# Designing a nanobody against a DUF4440 domain-containing protein

The target is a DUF4440 domain-containing protein from Chromadorea.

Target sequence: MSGLEQEIKNRQVELAKPFNAGNAAGVAEFYDPDCTMISASGKLVKGREGVEEVYQEYLDGGVMNSKNTTEEVNGSSDWAFERGNYQMEIDRGTVGGGYLLVWKKVNGTWLIHNECFTAPSPASG

Starting nanobody, numbered sequentially rather than by an antibody scheme: QVQLVESGGGLVQAGGSLRLACIASGRDFSLYSMAWFRQAPGKEREFVAAISFNGGRTYYGESVKGRFTISRDNAKNTVYLQMNRLKPEDTAVYFCAAEEIGFLRSLVRGNAEFWGQGTQVTVSS

No binding was measured; every structure and outcome here comes from computational prediction.

## 1. E99R/S106G

In the binder's CDR3, E99 forms a salt bridge with target K43, which S106 only grazes. The candidate shows a large predicted loss in affinity against the starting design, our first incumbent. No reliable pose emerges. Arginine facing lysine suggests charge repulsion, though glycine could also loosen the loop.

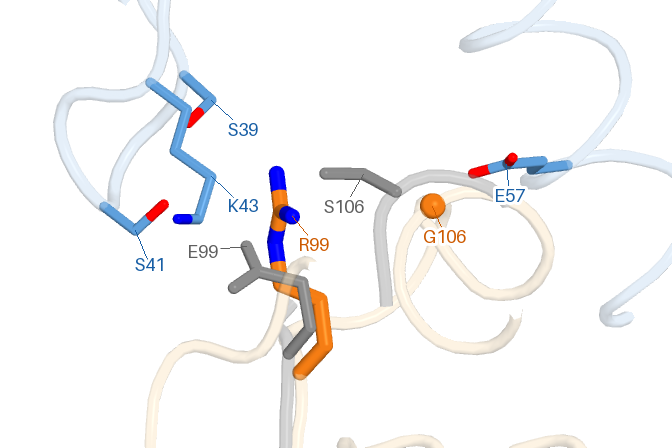
E99R/S106G near target S39, S41, K43 and E57, with old side chains gray, new ones orange and target residues blue. Throughout, dashed lines are the polar contacts of just the one model drawn; the text goes by what most predictions agree on, which may be fewer bonds.

## 2. R105K/S106E

Binder R105, in CDR3, makes a salt bridge with target E53 and a backbone hydrogen bond to target E57; S106 brushes target K43. The prediction is a wash, and the incumbent stays. Lysine keeps the salt bridge without the backbone bond, while E106 rests against K43. Conserving the positive charge may be enough here.

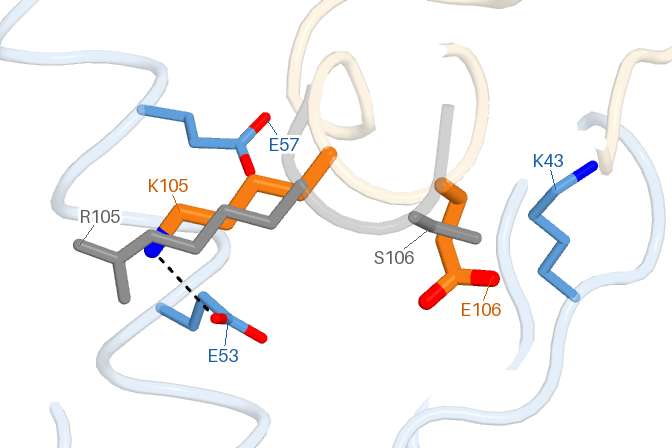
R105K/S106E with target K43, E53 and E57.

## 3. S30W/N54D

Binder S30, in CDR1, hydrogen-bonds to target R92, and N54, in CDR2, to the backbone of target G61. The candidate's modelled affinity is lower than the incumbent's. W30 lies against target I90, R92 and V95, and D54 still touches G61, but neither keeps its hydrogen bonding. Aspartate cannot donate to a backbone carbonyl as asparagine can, which may contribute.

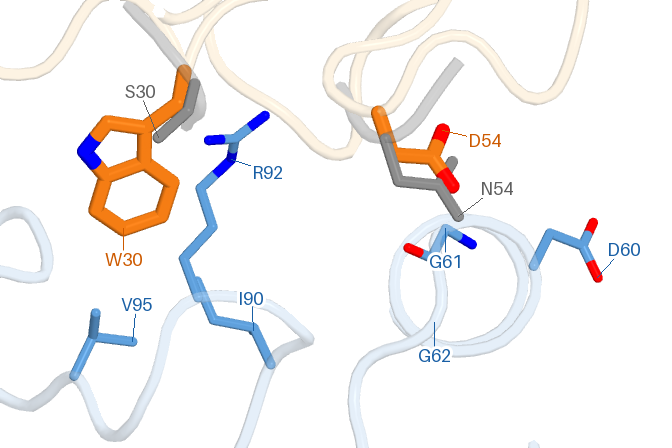
S30W/N54D with target G61, I90, R92 and V95.

## 4. I101H/R105V

In CDR3, binder I101 contacts target Y58, while R105 pairs with target E53. In silico, affinity declines sharply, and the binder cannot be placed with confidence. Valine removes the charge that complements E53, and histidine brings polarity to a hydrophobic contact. Either could be responsible.

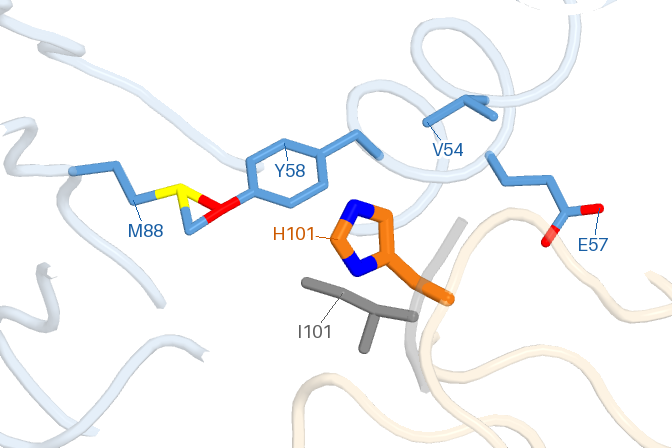
I101H with target V54, E57, Y58 and M88.

## 5. S30G/F53L

Binder S30 hydrogen-bonds to target R92, and F53, in CDR2, lies against target G61. The candidate roughly keeps its predicted affinity and does not replace the incumbent. G30 hardly reaches R92, L53 still covers G61, and the pose shifts. Binder I101 and G102 gain contacts with target E57 while F103 loses its hold on target V54 and E57, so gains may offset losses.

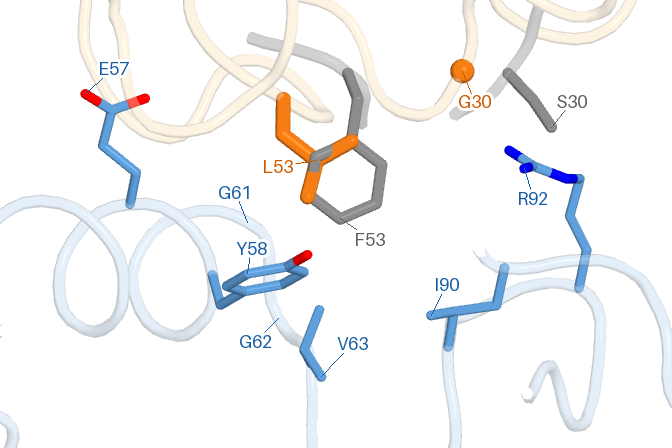
S30G/F53L with target Y58, G61, V63 and R92.

## 6. L31Y/I101V

Binder L31, in CDR1, sits against target V95 and P120, and I101 against target Y58. After these substitutions, the binder is expected to lose affinity. Both new side chains keep the same partners, so the contacts do not explain the decline.

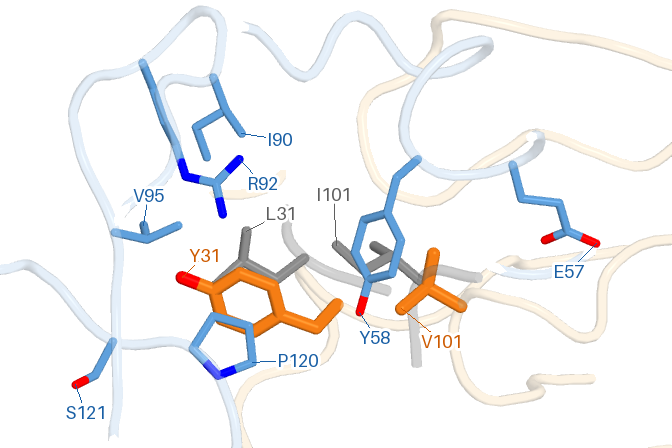
L31Y/I101V with target Y58, V95 and P120.

## 7. G102K/F103D

In CDR3, binder G102 skims target V54, E57 and Y58. Its neighbor F103 nestles among target S39, K43, V45 and V54, with a backbone hydrogen bond to E57. The computed result is a steep loss in affinity. There is no dependable pose. Plausibly, lysine needs room that glycine does not, and aspartate cannot replace a ring against valines.

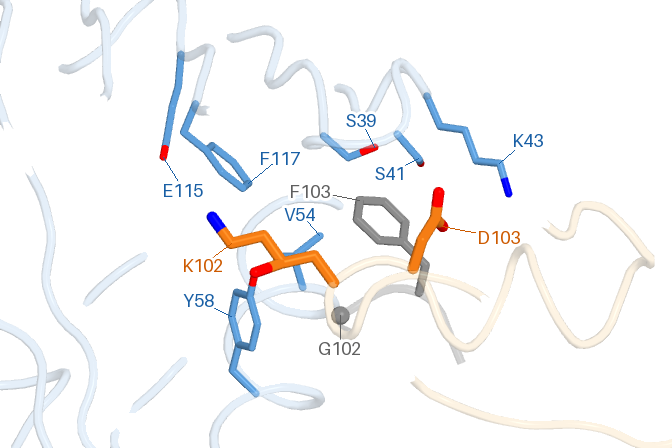
G102K/F103D with target S39, K43, V54 and Y58.

## 8. E99S/I101F

Binder E99 pairs with target K43, and I101 touches target Y58. The candidate is predicted to be a setback. S99 hydrogen-bonds to K43, F101 extends to target M88 and P120, and binder R109 gains a salt bridge with target E53. The rigid ring may fit awkwardly, but these contacts leave the cause unsettled.

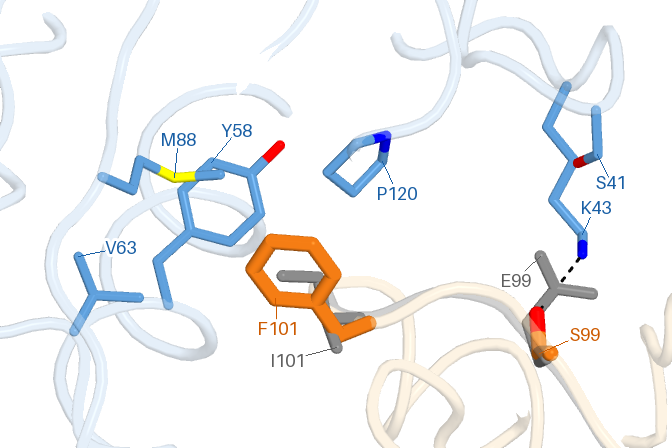
E99S/I101F with target K43, Y58, M88 and P120.

## 9. L104Y/N111Y

In CDR3, binder L104 hydrogen-bonds through its backbone to target E57, and N111 lightly touches target K43. Modelled affinity is far lower than the incumbent's. Y104 loses the hydrogen bond, and Y111 makes no lasting contact. Since the lost bond involves the backbone, the bulky rings may be disturbing the loop's shape.

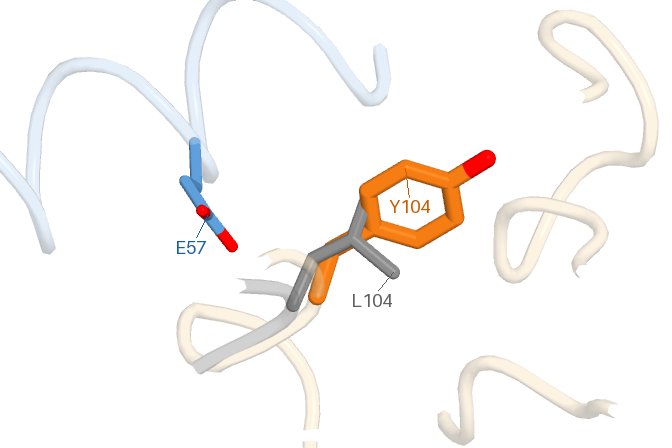
L104Y with target E57.

## 10. G102S/F103A

Binder G102 lies close to target V54, E57 and Y58, and the F103 ring meets target S39, K43, V45 and V54. In silico, affinity falls far below the incumbent's, with no trustworthy pose. Neither new residue is charged, so losing the ring, the glycine or both appears damaging in itself.

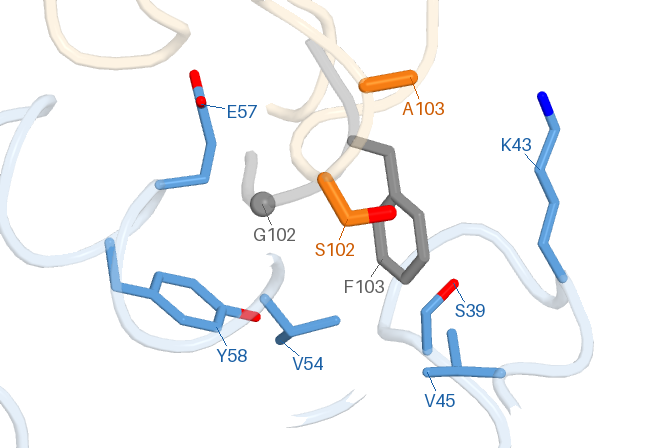
G102S/F103A with target S39, V45, V54 and E57.

## 11. D28T/F53W

Binder D28, in CDR1, grazes target P122, and F53 covers target G61. The candidate loses predicted affinity. Yet T28 settles against P122, W53 also reaches target I90, and binder I101 picks up target P120. The added contacts offer no explanation for the loss.

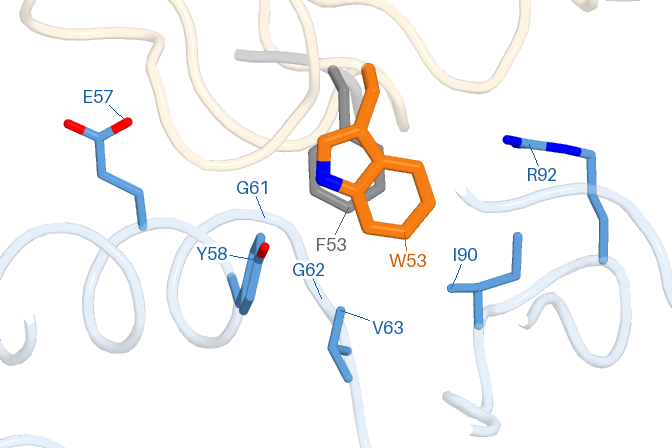
F53W with target Y58, G61, V63 and I90.

## 12. S30T/F103Y

Binder S30 hydrogen-bonds to target R92, while F103 occupies the patch around target V45 and V54. After these conservative substitutions, affinity is expected to drop. T30 retains a hydrogen bond to R92, but Y103 loses V54 and the backbone bond to target E57, and binder E100 stops packing against target A40. The extra hydroxyl may displace the ring.

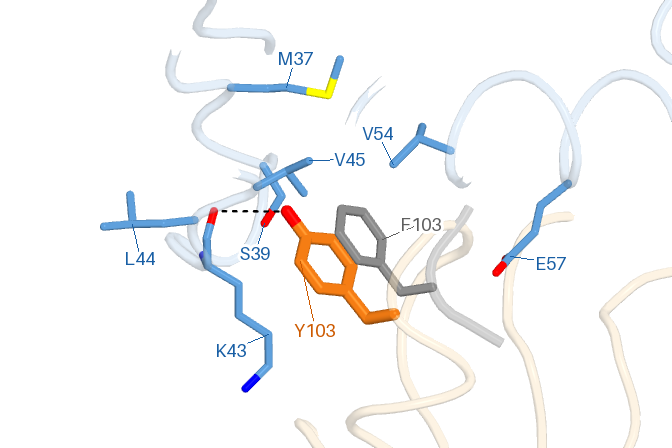
F103Y with target S39, K43, V45 and V54.

## 13. S30Y/G102V

Binder S30 bonds to target R92, and G102 just reaches target V54, E57 and Y58. The calculation gives a loss in affinity. Y30 trades R92 for target V95 and P122. V102 presses against V54 and Y58, while binder F103 loses V54 and its bond to E57. A side chain at 102 may crowd its neighbor out.

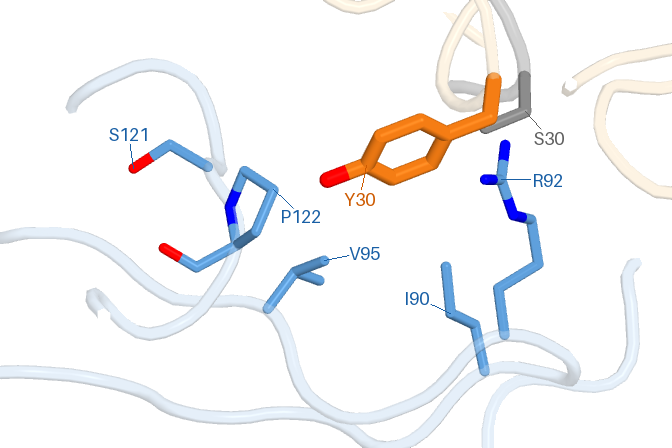
S30Y with target R92, V95 and P122.

## 14. F53S/G102N

Binder F53 rests on target G61, and G102 sits beside target V54, E57 and Y58. This is likely a major setback, as the model settles on no convincing pose. Serine gives up hydrophobic surface, and asparagine may crowd position 102. Every replacement of this glycine has fared poorly, although always alongside another substitution.

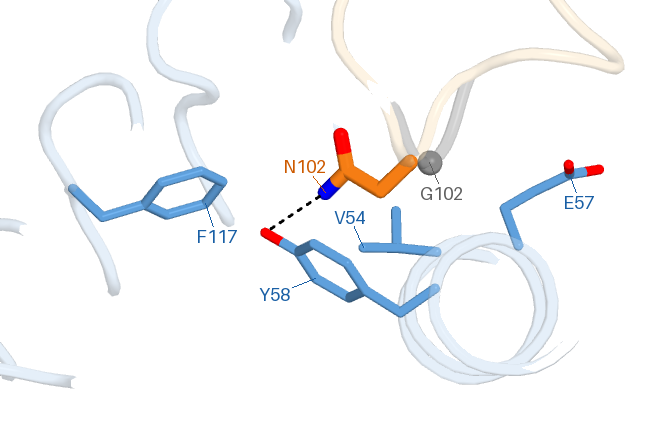
G102N with target V54, E57, Y58 and F117.

## 15. R57K/I101M

Binder R57, in CDR2, forms a salt bridge with target D60, and I101 contacts target Y58. Modelled affinity is higher, and this candidate becomes the incumbent. K57 preserves the salt bridge, while M101 reaches beyond Y58 to target M88 and P120. Phenylalanine reached the same residues, so flexible methionine may simply fit better, though neither substitution is tested alone.

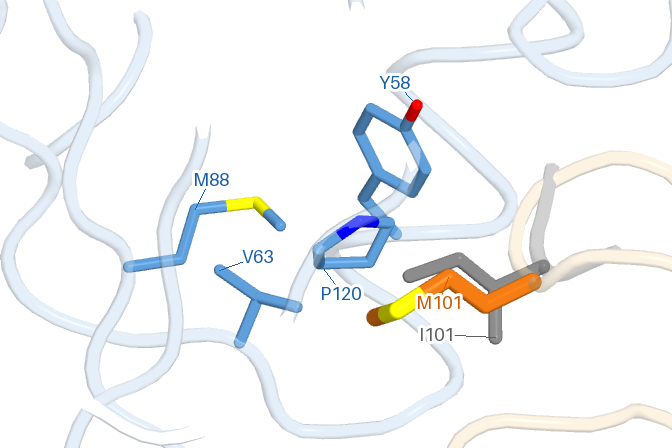
I101M with target Y58, V63, M88 and P120.

## 16. E100D/F103H

In CDR3, binder E100 hydrogen-bonds to target S39 and S41 and to the backbone of A40 and S41. F103 sits against target S39, K43, V45 and V54. In silico, affinity declines steeply from the new incumbent's. D100 loses its hydrogen bonds, probably because it is too short. H103 gains one to S39 but abandons both valines, suggesting that a polar ring suits this patch poorly.

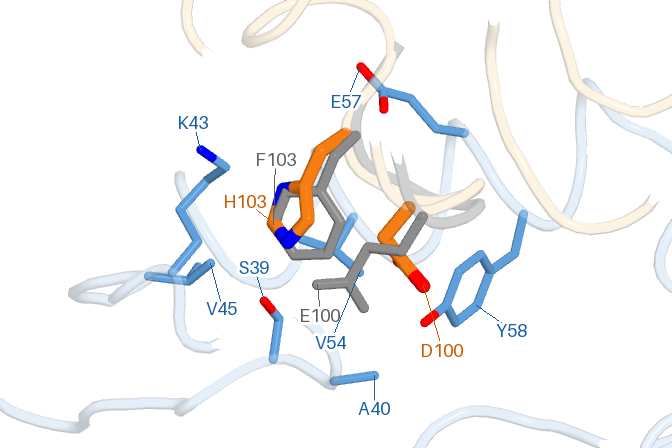
E100D/F103H with target S39, A40, V45 and V54.

## 17. L31E/R105K

In the incumbent, L31 touches target V95, and R105 contacts target E53 and E57, forming a salt bridge with E53. The candidate loses computed affinity. E31 pairs with target R92 and touches P120, but leaves V95; K105 stays against E53 without the salt bridge. R105K appeared in a neutral candidate earlier, so the cost may lie with L31E or with the changed context.

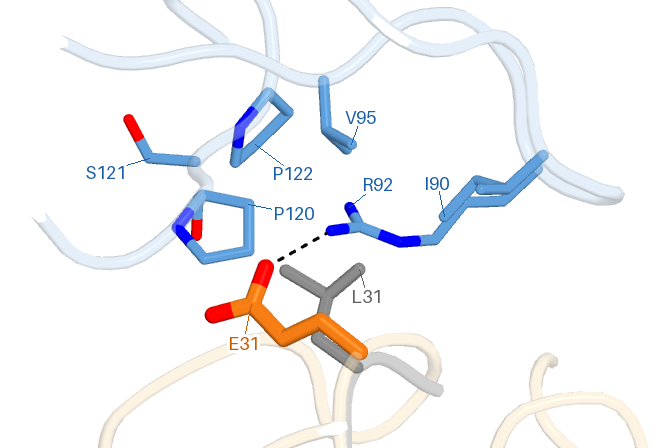
L31E with target R92, V95 and P120.

## 18. S52I/E99N

Binder S52, in CDR2, has no stable target contact. E99 makes a salt bridge with target K43 and a hydrogen bond to target S41. After these substitutions, the binder is predicted to gain affinity, and both are carried forward.

I52 lies against target E57, D60 and G61, and binder F53 adds target Y58 and V63. N99 only brushes K43, so that salt bridge appears dispensable in this setting. The new CDR2 packing plausibly outweighs its loss, although the two substitutions cannot be separated.

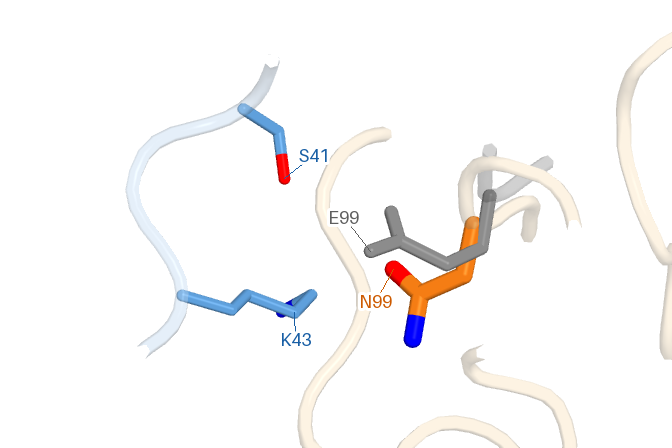
E99N with target S41 and K43.

## The resulting design

The best design is candidate 18, which carries S52I/R57K/E99N/I101M. Its predicted affinity is far above that of the start, and its interface is modelled with confidence.

Final sequence: QVQLVESGGGLVQAGGSLRLACIASGRDFSLYSMAWFRQAPGKEREFVAAIIFNGGKTYYGESVKGRFTISRDNAKNTVYLQMNRLKPEDTAVYFCAANEMGFLRSLVRGNAEFWGQGTQVTVSS

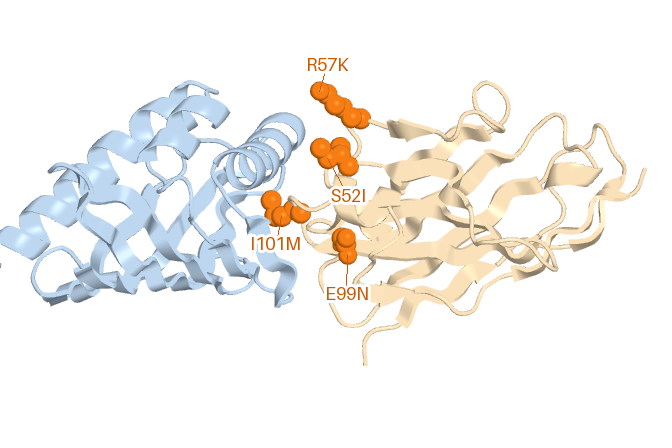
The whole final complex, with the target pale blue, the binder pale orange and side chains that differ from the start as orange spheres.

## What this target wants from a binder

Because substitutions came in pairs, preferences at single positions are inferences. The predictions favor an interface centered on CDR3. Binder position 100 suits a glutamate, long enough to hydrogen-bond with target S39, A40 and S41. Position 101 suits a flexible hydrophobic methionine against target Y58 and M88. Glycine at 102 leaves room for phenylalanine at 103 to meet target V45 and V54, and the backbone of binder residues 102 to 104 bonds to target E57.

Around this core, the predictions favor hydrophobic side chains at binder positions 52 and 53 and asparagine at 54, all near target G61. Positive charges at binder positions 57 and 105 complement target D60 and E53. In CDR1, they favor a small residue at 30, near target R92, and leucine at 31, against target P120.

They argue against any side chain at binder position 102, a smaller or more polar one at 103, a shorter acid at 100 and a positive charge at 99. Aromatic substitutions at 30, 31, 101 and 104 also accompany predicted losses, some despite added contacts.